A helical minibinder against a transferase

A tryptophan lies in a loop of this transferase, its broad indole ring surrounded by other aromatic side chains and by charges of both signs. The binder studied here, a 69-residue protein with three helices, is modelled against that surface. All structures and all changes in binding are computed, and none is measured.

Target sequence: MGISYVEFEDEAGVLRRYRKHVNGRGLVATTAKVDPTAFVDPTAYVDPGAEVQRGAQIGPRAWVDRDAIVAERAVIGVNAHVGRHAVVGRNAVIGPYATVGTDARVQNGARVPRETTVADGDEYRASSEDLRRLGLAA

Starting binder: DDDAEADRRLYAFLVELSKTMPKSDALRLLYALQDYVDVRFAGEDSERRRIELQAMFRRFRRFIRDREK

The predicted pose of the binder on its target:
């Protein structure tokens, strides 16, 4: 077991410590809870207190912010931002460059389009098509 | 050092420029820069530089996102 981490200061001047995740080698804060089966791209970041559950996939340059939760098998697209305390439901797909706002929630199975912003505190609901697509894939 | 100075200047420039455009335009500009950096600094020897630049860009993204329109 080797100890390898990257440190840098955040906006408040607080030194943050990250280690490379076993699956994908992405940067995961030492206080984050990331399941070993979750994939974290080498260029992605998972911030302090965040949780990334089994089977989730964190794409290139994706950013899972402080205390956010990415539930089972959710997919976080290229350069997407899951904001502080946001919750991305099971099997949800966050499109490339999308932003899930602070305290926002993305319903299980919902597909947030590319470049879409889910406003702070809002809930993004799965469409009927999303739910049918998920049912067909399951 | 020269990289840190360049990043600081770029950040300051992007902050000022973003104030003259809608959030959506500022974000698209930022995404293009991030994509460029990912390609330009793709090599293993460039990994630290890429990480540093992307960290600065994430701080800028948060700035834009937190901005009142």
């Amino acid at each position: 077991m080797g100890i390898s981490y990257v440190e840098f200061e955040d906006e408040a001047g607080v030194l943050r410590r990250y280690r490379k995740h076993v699956n994908g080698r992405g940067l995961v804060a030492t206080t984050a809870k990331v399941d070993p089966t979750a994939f974290v791209d080498p260029t992605a970041y998972v911030d302090p207190g965040a949780e990334v559950q089994r089977g989730a996939q964190i794409g290139p340059r994706a950013w899972v912010d402080r205390d956010a939760i990415v539930a089972e098998r959710a997919v976080i697209g290229v350069n997407a931002h899951v904001g502080r305390h946001a919750v991305v439901g099971r099997n949800a797909v966050i499109g490339p460059y999308a932003t899930v706002g602070t305290d926002a929630r993305v319903q299980n199975g919902a597909r947030v389009p590319r470049e879409t912003t889910v406003a702070d505190g809002d809930e993004y609901r799965a469409s009927s098509e999303d739910l049918r697509r998920l049912g067909l894939a399951a | 050092d020269d990289d840190a100075e360049a990043d600081r200047r770029l950040y300051a420039f992007l902050v000022e420029l973003s104030k003259t455009m809608p959030k959506s335009d500022a974000l698209r500009l930022l995404y293009a820069l991030q994509d460029y950096v990912d390609v330009r600094f793709a090599g293993e020897d460039s990994e630290r530089r890429r990480i540093e630049l992307q960290a600065m860009f994430r701080r800028f993204r948060r700035f834009i996102r937190d901005r009142e329109k």

The tryptophan is target W63. Each trial mutates the parent, meaning the best binder so far, and is compared with it. Both chains have an arginine at position 61, so the two are distinguished as target R61 and binder R61.

The first trial, D38T/R50G, leaves predicted binding about the same. Binder D38, in helix 2, forms a salt bridge with target R61, whereas threonine only grazes that residue and target T43. Position 50, in helix 3, has no lasting contact in either form. Binder Q54 comes to rest on target Y45, which may offset the lost bridge. The parent is unchanged.

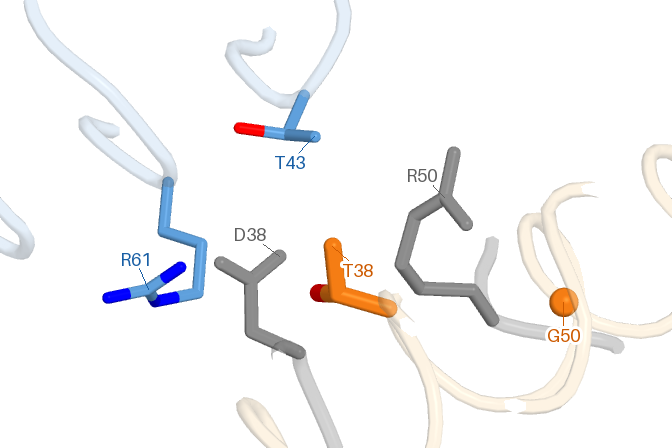
D38T/R50G near target T43 and R61, with old side chains in gray, new ones in orange and target residues in blue. Throughout, dashed lines are the polar contacts of just the one model drawn; the text counts only contacts that most of the models share.

With E52K, the binder is predicted to bind better. The glutamate in helix 3 has no steady partner, but the lysine lies against F8 on a target strand. Lysine's long hydrocarbon stem can cover an aromatic ring while its charge stays in water, a likely source of the gain. This variant becomes the parent.

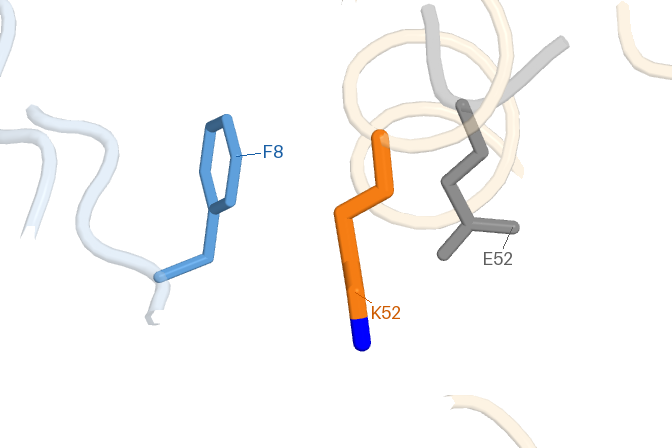
E52K beside target F8.

D38G weakens the modelled interaction. The salt bridge to target R61 disappears, and hydrogen bonds nearby rearrange: binder Q34 releases target N79, binder D35 bonds to target N79 and Y97, and binder Y31 bonds to the Y97 backbone. Since the threonine variant loses the same bridge without net cost, the flexibility or missing bulk of glycine may also matter here.

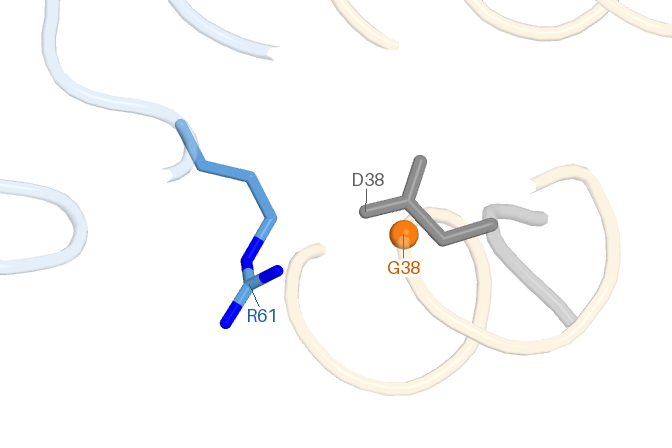
D38G beside target R61.

R59I is predicted to bind worse. Both side chains, in helix 3, touch target E11, but only arginine can form a salt bridge with it. Binder R48 also loses a hydrogen bond to the backbone of target E7. Nonpolar contact seems a poor substitute for charge pairing at this position.

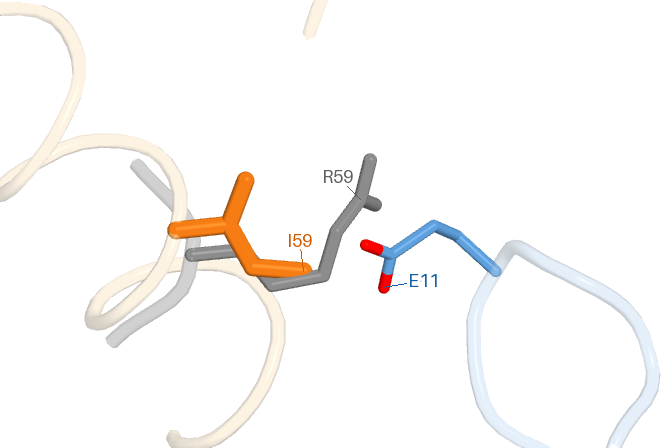
R59I beside target E11.

For R58V/R61H, the modelled interaction gets weaker. In the parent, binder R58 lies across target Y45 and W63, while binder R61 hydrogen-bonds to target T99 and the backbone of N79 and A98. The double mutant cannot be placed on the target with confidence, so its contacts are unknown and neither mutation can be singled out.

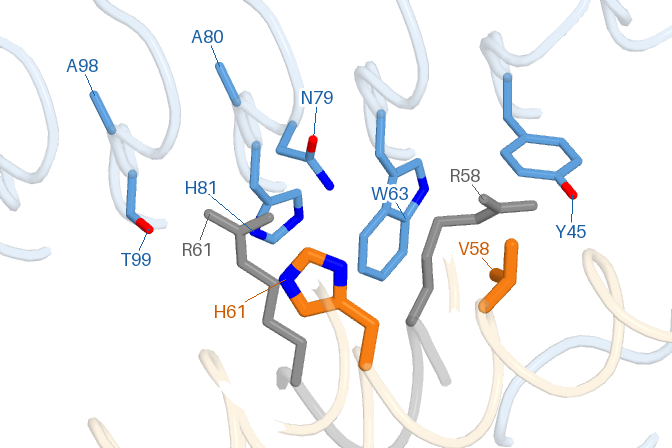
R58V/R61H with target Y45, W63, N79, A98 and T99.

D38W/R62L/R65S is predicted to bind worse. Tryptophan rests on target T43 and R61 but gives up the salt bridge. Leucine keeps the contact that binder R62 makes with target W63, but cannot pair with target D65, and serine loses binder R65's hydrogen bond to target T99. The combined loss of polar partners plausibly outweighs the added packing.

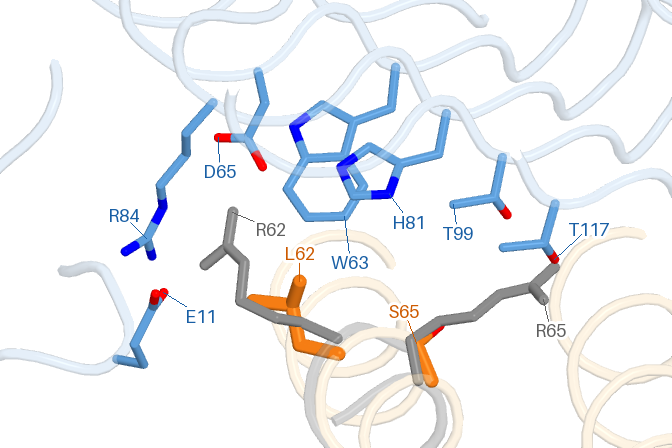
R62L and R65S with target W63, D65, R84 and T99.

A55K weakens the modelled interaction. Alanine and lysine at this helix 3 position both touch target F8, so the contacts offer no clear explanation. The longer, charged side chain may simply be hard to accommodate.

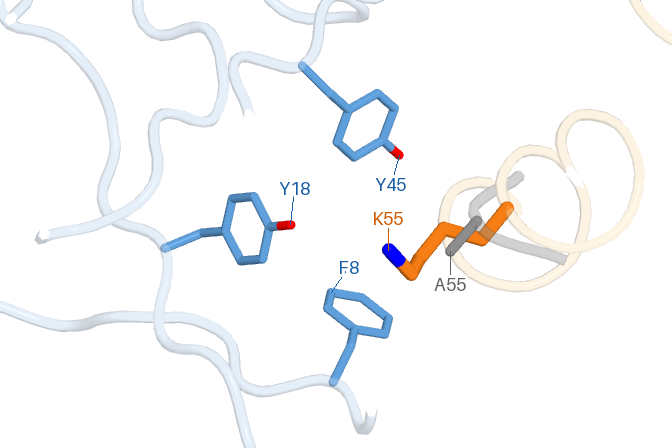
A55K with target F8, Y18 and Y45.

R58E is predicted to bind worse, and again no reliable binding arrangement emerges. This time the mutation at position 58 stands alone. Arginine's flat, positive guanidinium group suits aromatic faces such as target Y45 and W63, and a shorter, negative glutamate probably cannot take its place.

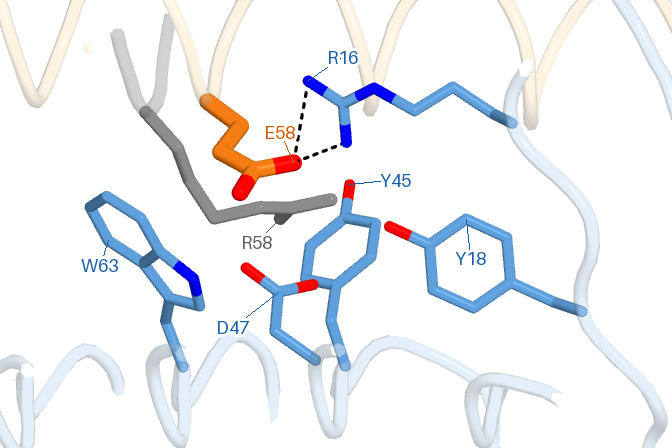
R58E with target Y18, Y45 and W63.

With I51Y/R61D/R62K, the modelled interaction gets weaker. The binder shifts on the target. Binder I51, in helix 3, sits on target V6, F8 and L27; tyrosine keeps V6 and L27, trades F8 for K20, and makes a backbone hydrogen bond with target Y45. Aspartate retains none of binder R61's hydrogen bonds, and K62 leaves target W63 and D65 for E11. The cost cannot be divided among the mutations.

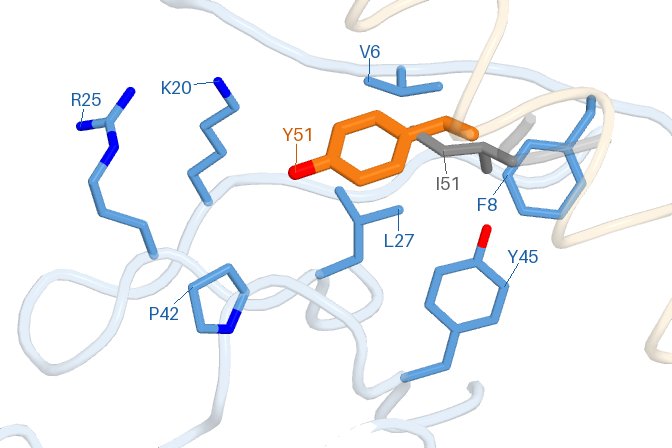
I51Y with target V6, F8, K20, L27 and Y45.

D35E/R62M is predicted to bind far better. In helix 2, the salt bridge from D35 to target R61 gives way to packing by the longer glutamate, and binder D38 gains contact with target T43. Methionine loses the bridge to target D65 but covers target W63 and H81, and removes a positive charge from beside target R84. Either mutation could account for the gain, and both pass into the new parent.

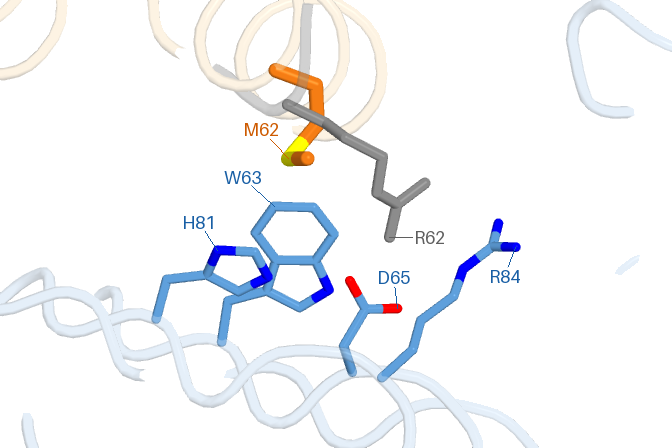
R62M with target W63, D65, H81 and R84.

F57L/M62R weakens the modelled interaction. Arginine recovers its bridge to target D65, along with its proximity to the like-charged R84, and gives up target H81. Binder E35 also loses its packing on target R61. Position 57 has no lasting target contact either way, but leucine could alter the binder's own packing, so the arginine need not be the cause.

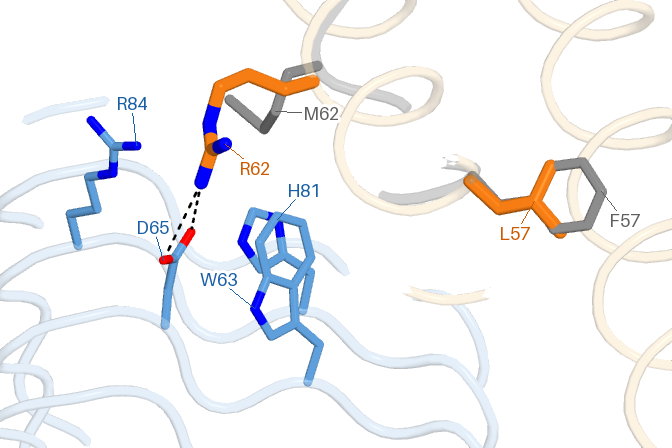
F57L/M62R with target W63, D65, H81 and R84.

Y31N is predicted to bind far worse. The tyrosine, in helix 2, lies on target N79 and Y97. Asparagine still touches Y97 and even hydrogen-bonds to N79, yet binder R61 loses its bonds to target N79, A98 and T99. The large ring appears to support the geometry that this neighboring network needs.

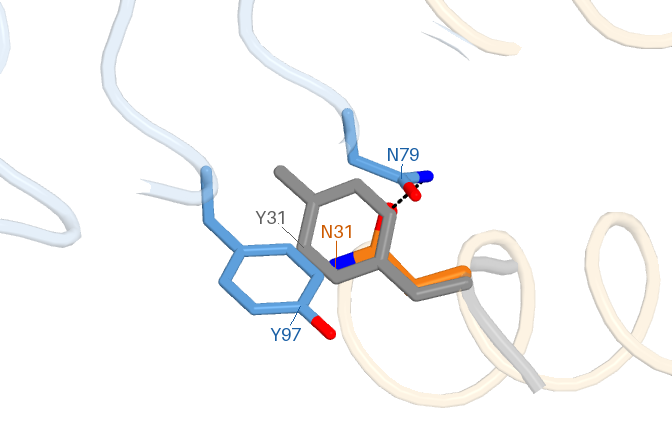
Y31N with target N79 and Y97.

For Q54H, the modelled interaction gets weaker. Glutamine and histidine both rest on target Y45 from helix 3, and the contacts leave the difference unexplained.

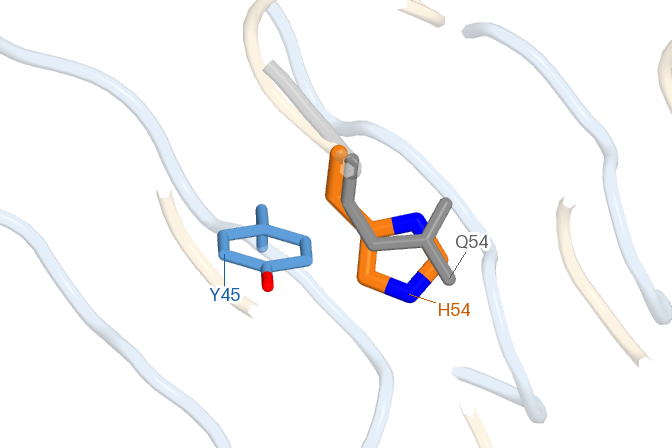
Q54H beside target Y45.

D38K/R58L/R61E is predicted to bind worse. Lysine turns the salt bridge with target R61 into a meeting of like charges. Leucine still covers target Y45 and W63 and adds F8, but E61 touches W63 without any of the arginine's hydrogen bonds. The binder shifts, and new contacts, including a bridge from binder E35 to target R61, apparently fail to compensate.

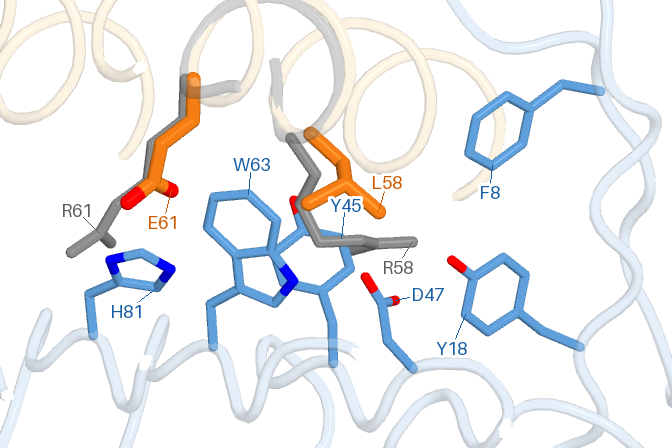
R58L and R61E with target F8, Y45, W63 and H81, with the old binder superimposed on the new pose.

With E47A/I51V/R61K, the modelled interaction becomes much weaker. Alanine abandons binder E47's salt bridge to target K20, although binder E44 takes up that partner. Valine touches the same residues as isoleucine. Lysine at binder position 61 merely brushes target N79 and H81, suggesting that positive charge cannot replace arginine's spread of hydrogen-bond donors, though the other mutations may contribute.

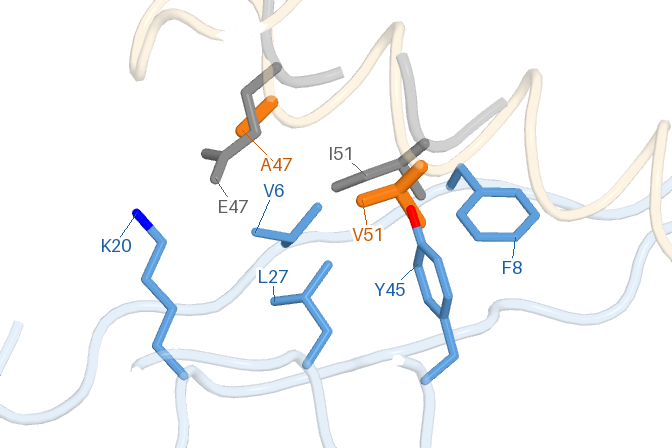
E47A and I51V with target V6, F8, K20, L27 and Y45.

R40K/R48L/M62R is predicted to bind better. Position 40, in helix 2, has no steady contact before or after. In helix 3, L48 exchanges a hydrogen bond to the backbone of target E7 for nonpolar packing on target F8. R62 gives up target H81, lies on target W63 and R84 despite the latter's like charge, and bridges to target D65. Binder R8 also reaches target E11. Because M62R appears earlier in a weaker variant, L48 is a plausible but unproven source of the gain. All three mutations enter the parent.

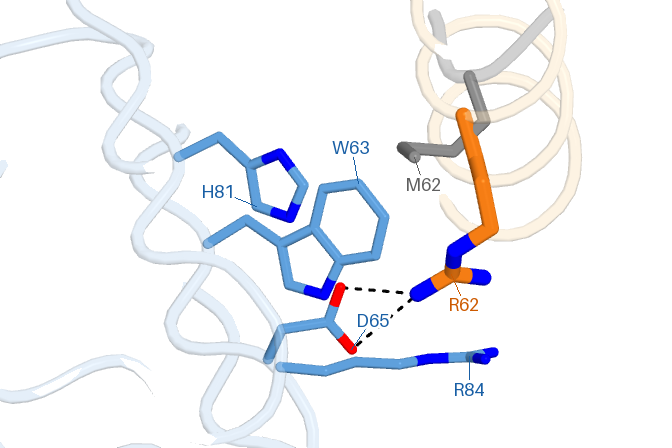
M62R with target W63, D65, H81 and R84.

Q34E/E47D is predicted to bind far worse. The local contacts survive: E34 still hydrogen-bonds to target N79, and D47 still bridges to target K20, now touching V6 too. Elsewhere, binder R50 approaches the like-charged K20, binder R8 leaves target E11, and binder R61 loses its bond to the target A98 backbone. These scattered changes only partly explain so large a loss.

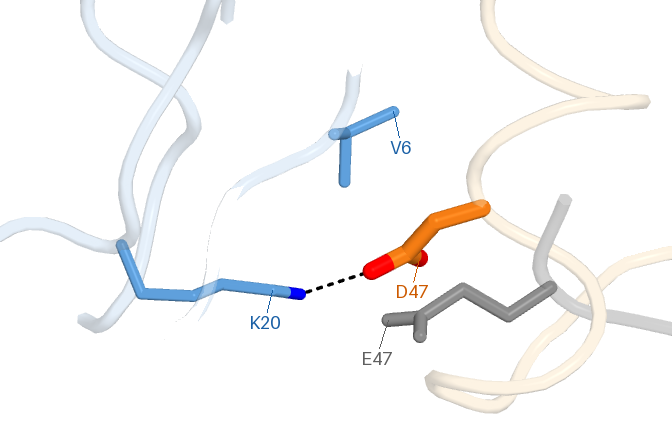
E47D with target V6 and K20.

D7I strengthens the modelled interaction. Both residues, in helix 1, touch target E11, so the likely benefit is the removal of a negative charge from beside a glutamate. Binder A55 loses its contact with target F8, but the mutation is kept.

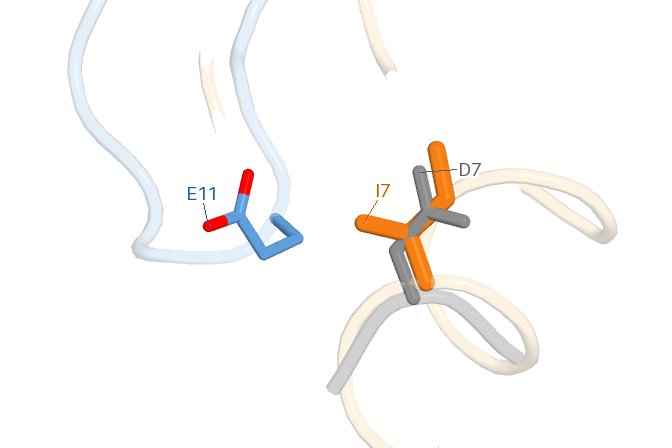
D7I beside target E11.

This variant is the best overall. It carries D7I/D35E/R40K/R48L/E52K, with position 62 back at its original arginine. Its interface is modelled with confidence, and it is predicted to bind far better than the starting binder.

Final binder: DDDAEAIRRLYAFLVELSKTMPKSDALRLLYALQEYVDVKFAGEDSELRRIKLQAMFRRFRRFIRDREK

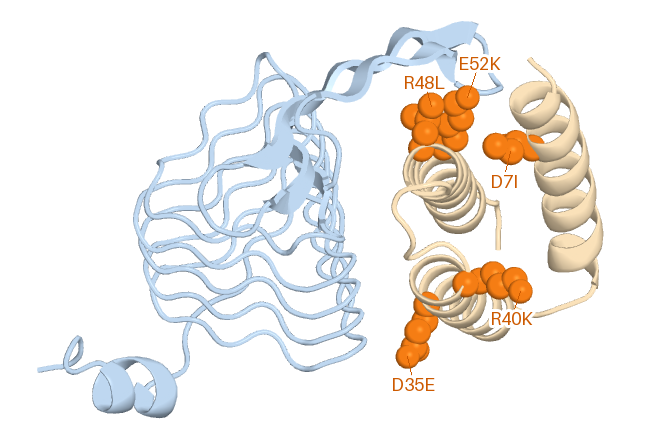
The final complex, with the target in pale blue, the binder in pale orange and side chains that differ from the start as orange spheres.

The predictions favor a binder that holds the center of the site with arginines. Binder R58 lies over target Y45 and W63, and binder R61 hydrogen-bonds to target T99 and the backbone of N79 and A98, apparently supported by the aromatic ring of binder Y31. Every variant that replaces one of these three is predicted to bind worse, although R61 is never changed alone. Binder position 62 accepts arginine or methionine against target W63, depending on the accompanying mutations.

Around target V6, F8 and L27, the predictions favor hydrocarbon surface from binder L48, I51 and the stem of K52, with a small residue at 55 and glutamine over histidine at 54. Near target E11, they favor arginine at binder position 59 and isoleucine over aspartate at 7. The favored binder also sets E35 and D38 against target R61, E47 against target K20, and Q34 against target N79. The changes to avoid are glycine at 38, charge reversal at 58, and seemingly conservative swaps that keep a local contact while disturbing the hydrogen bonds of binder R61.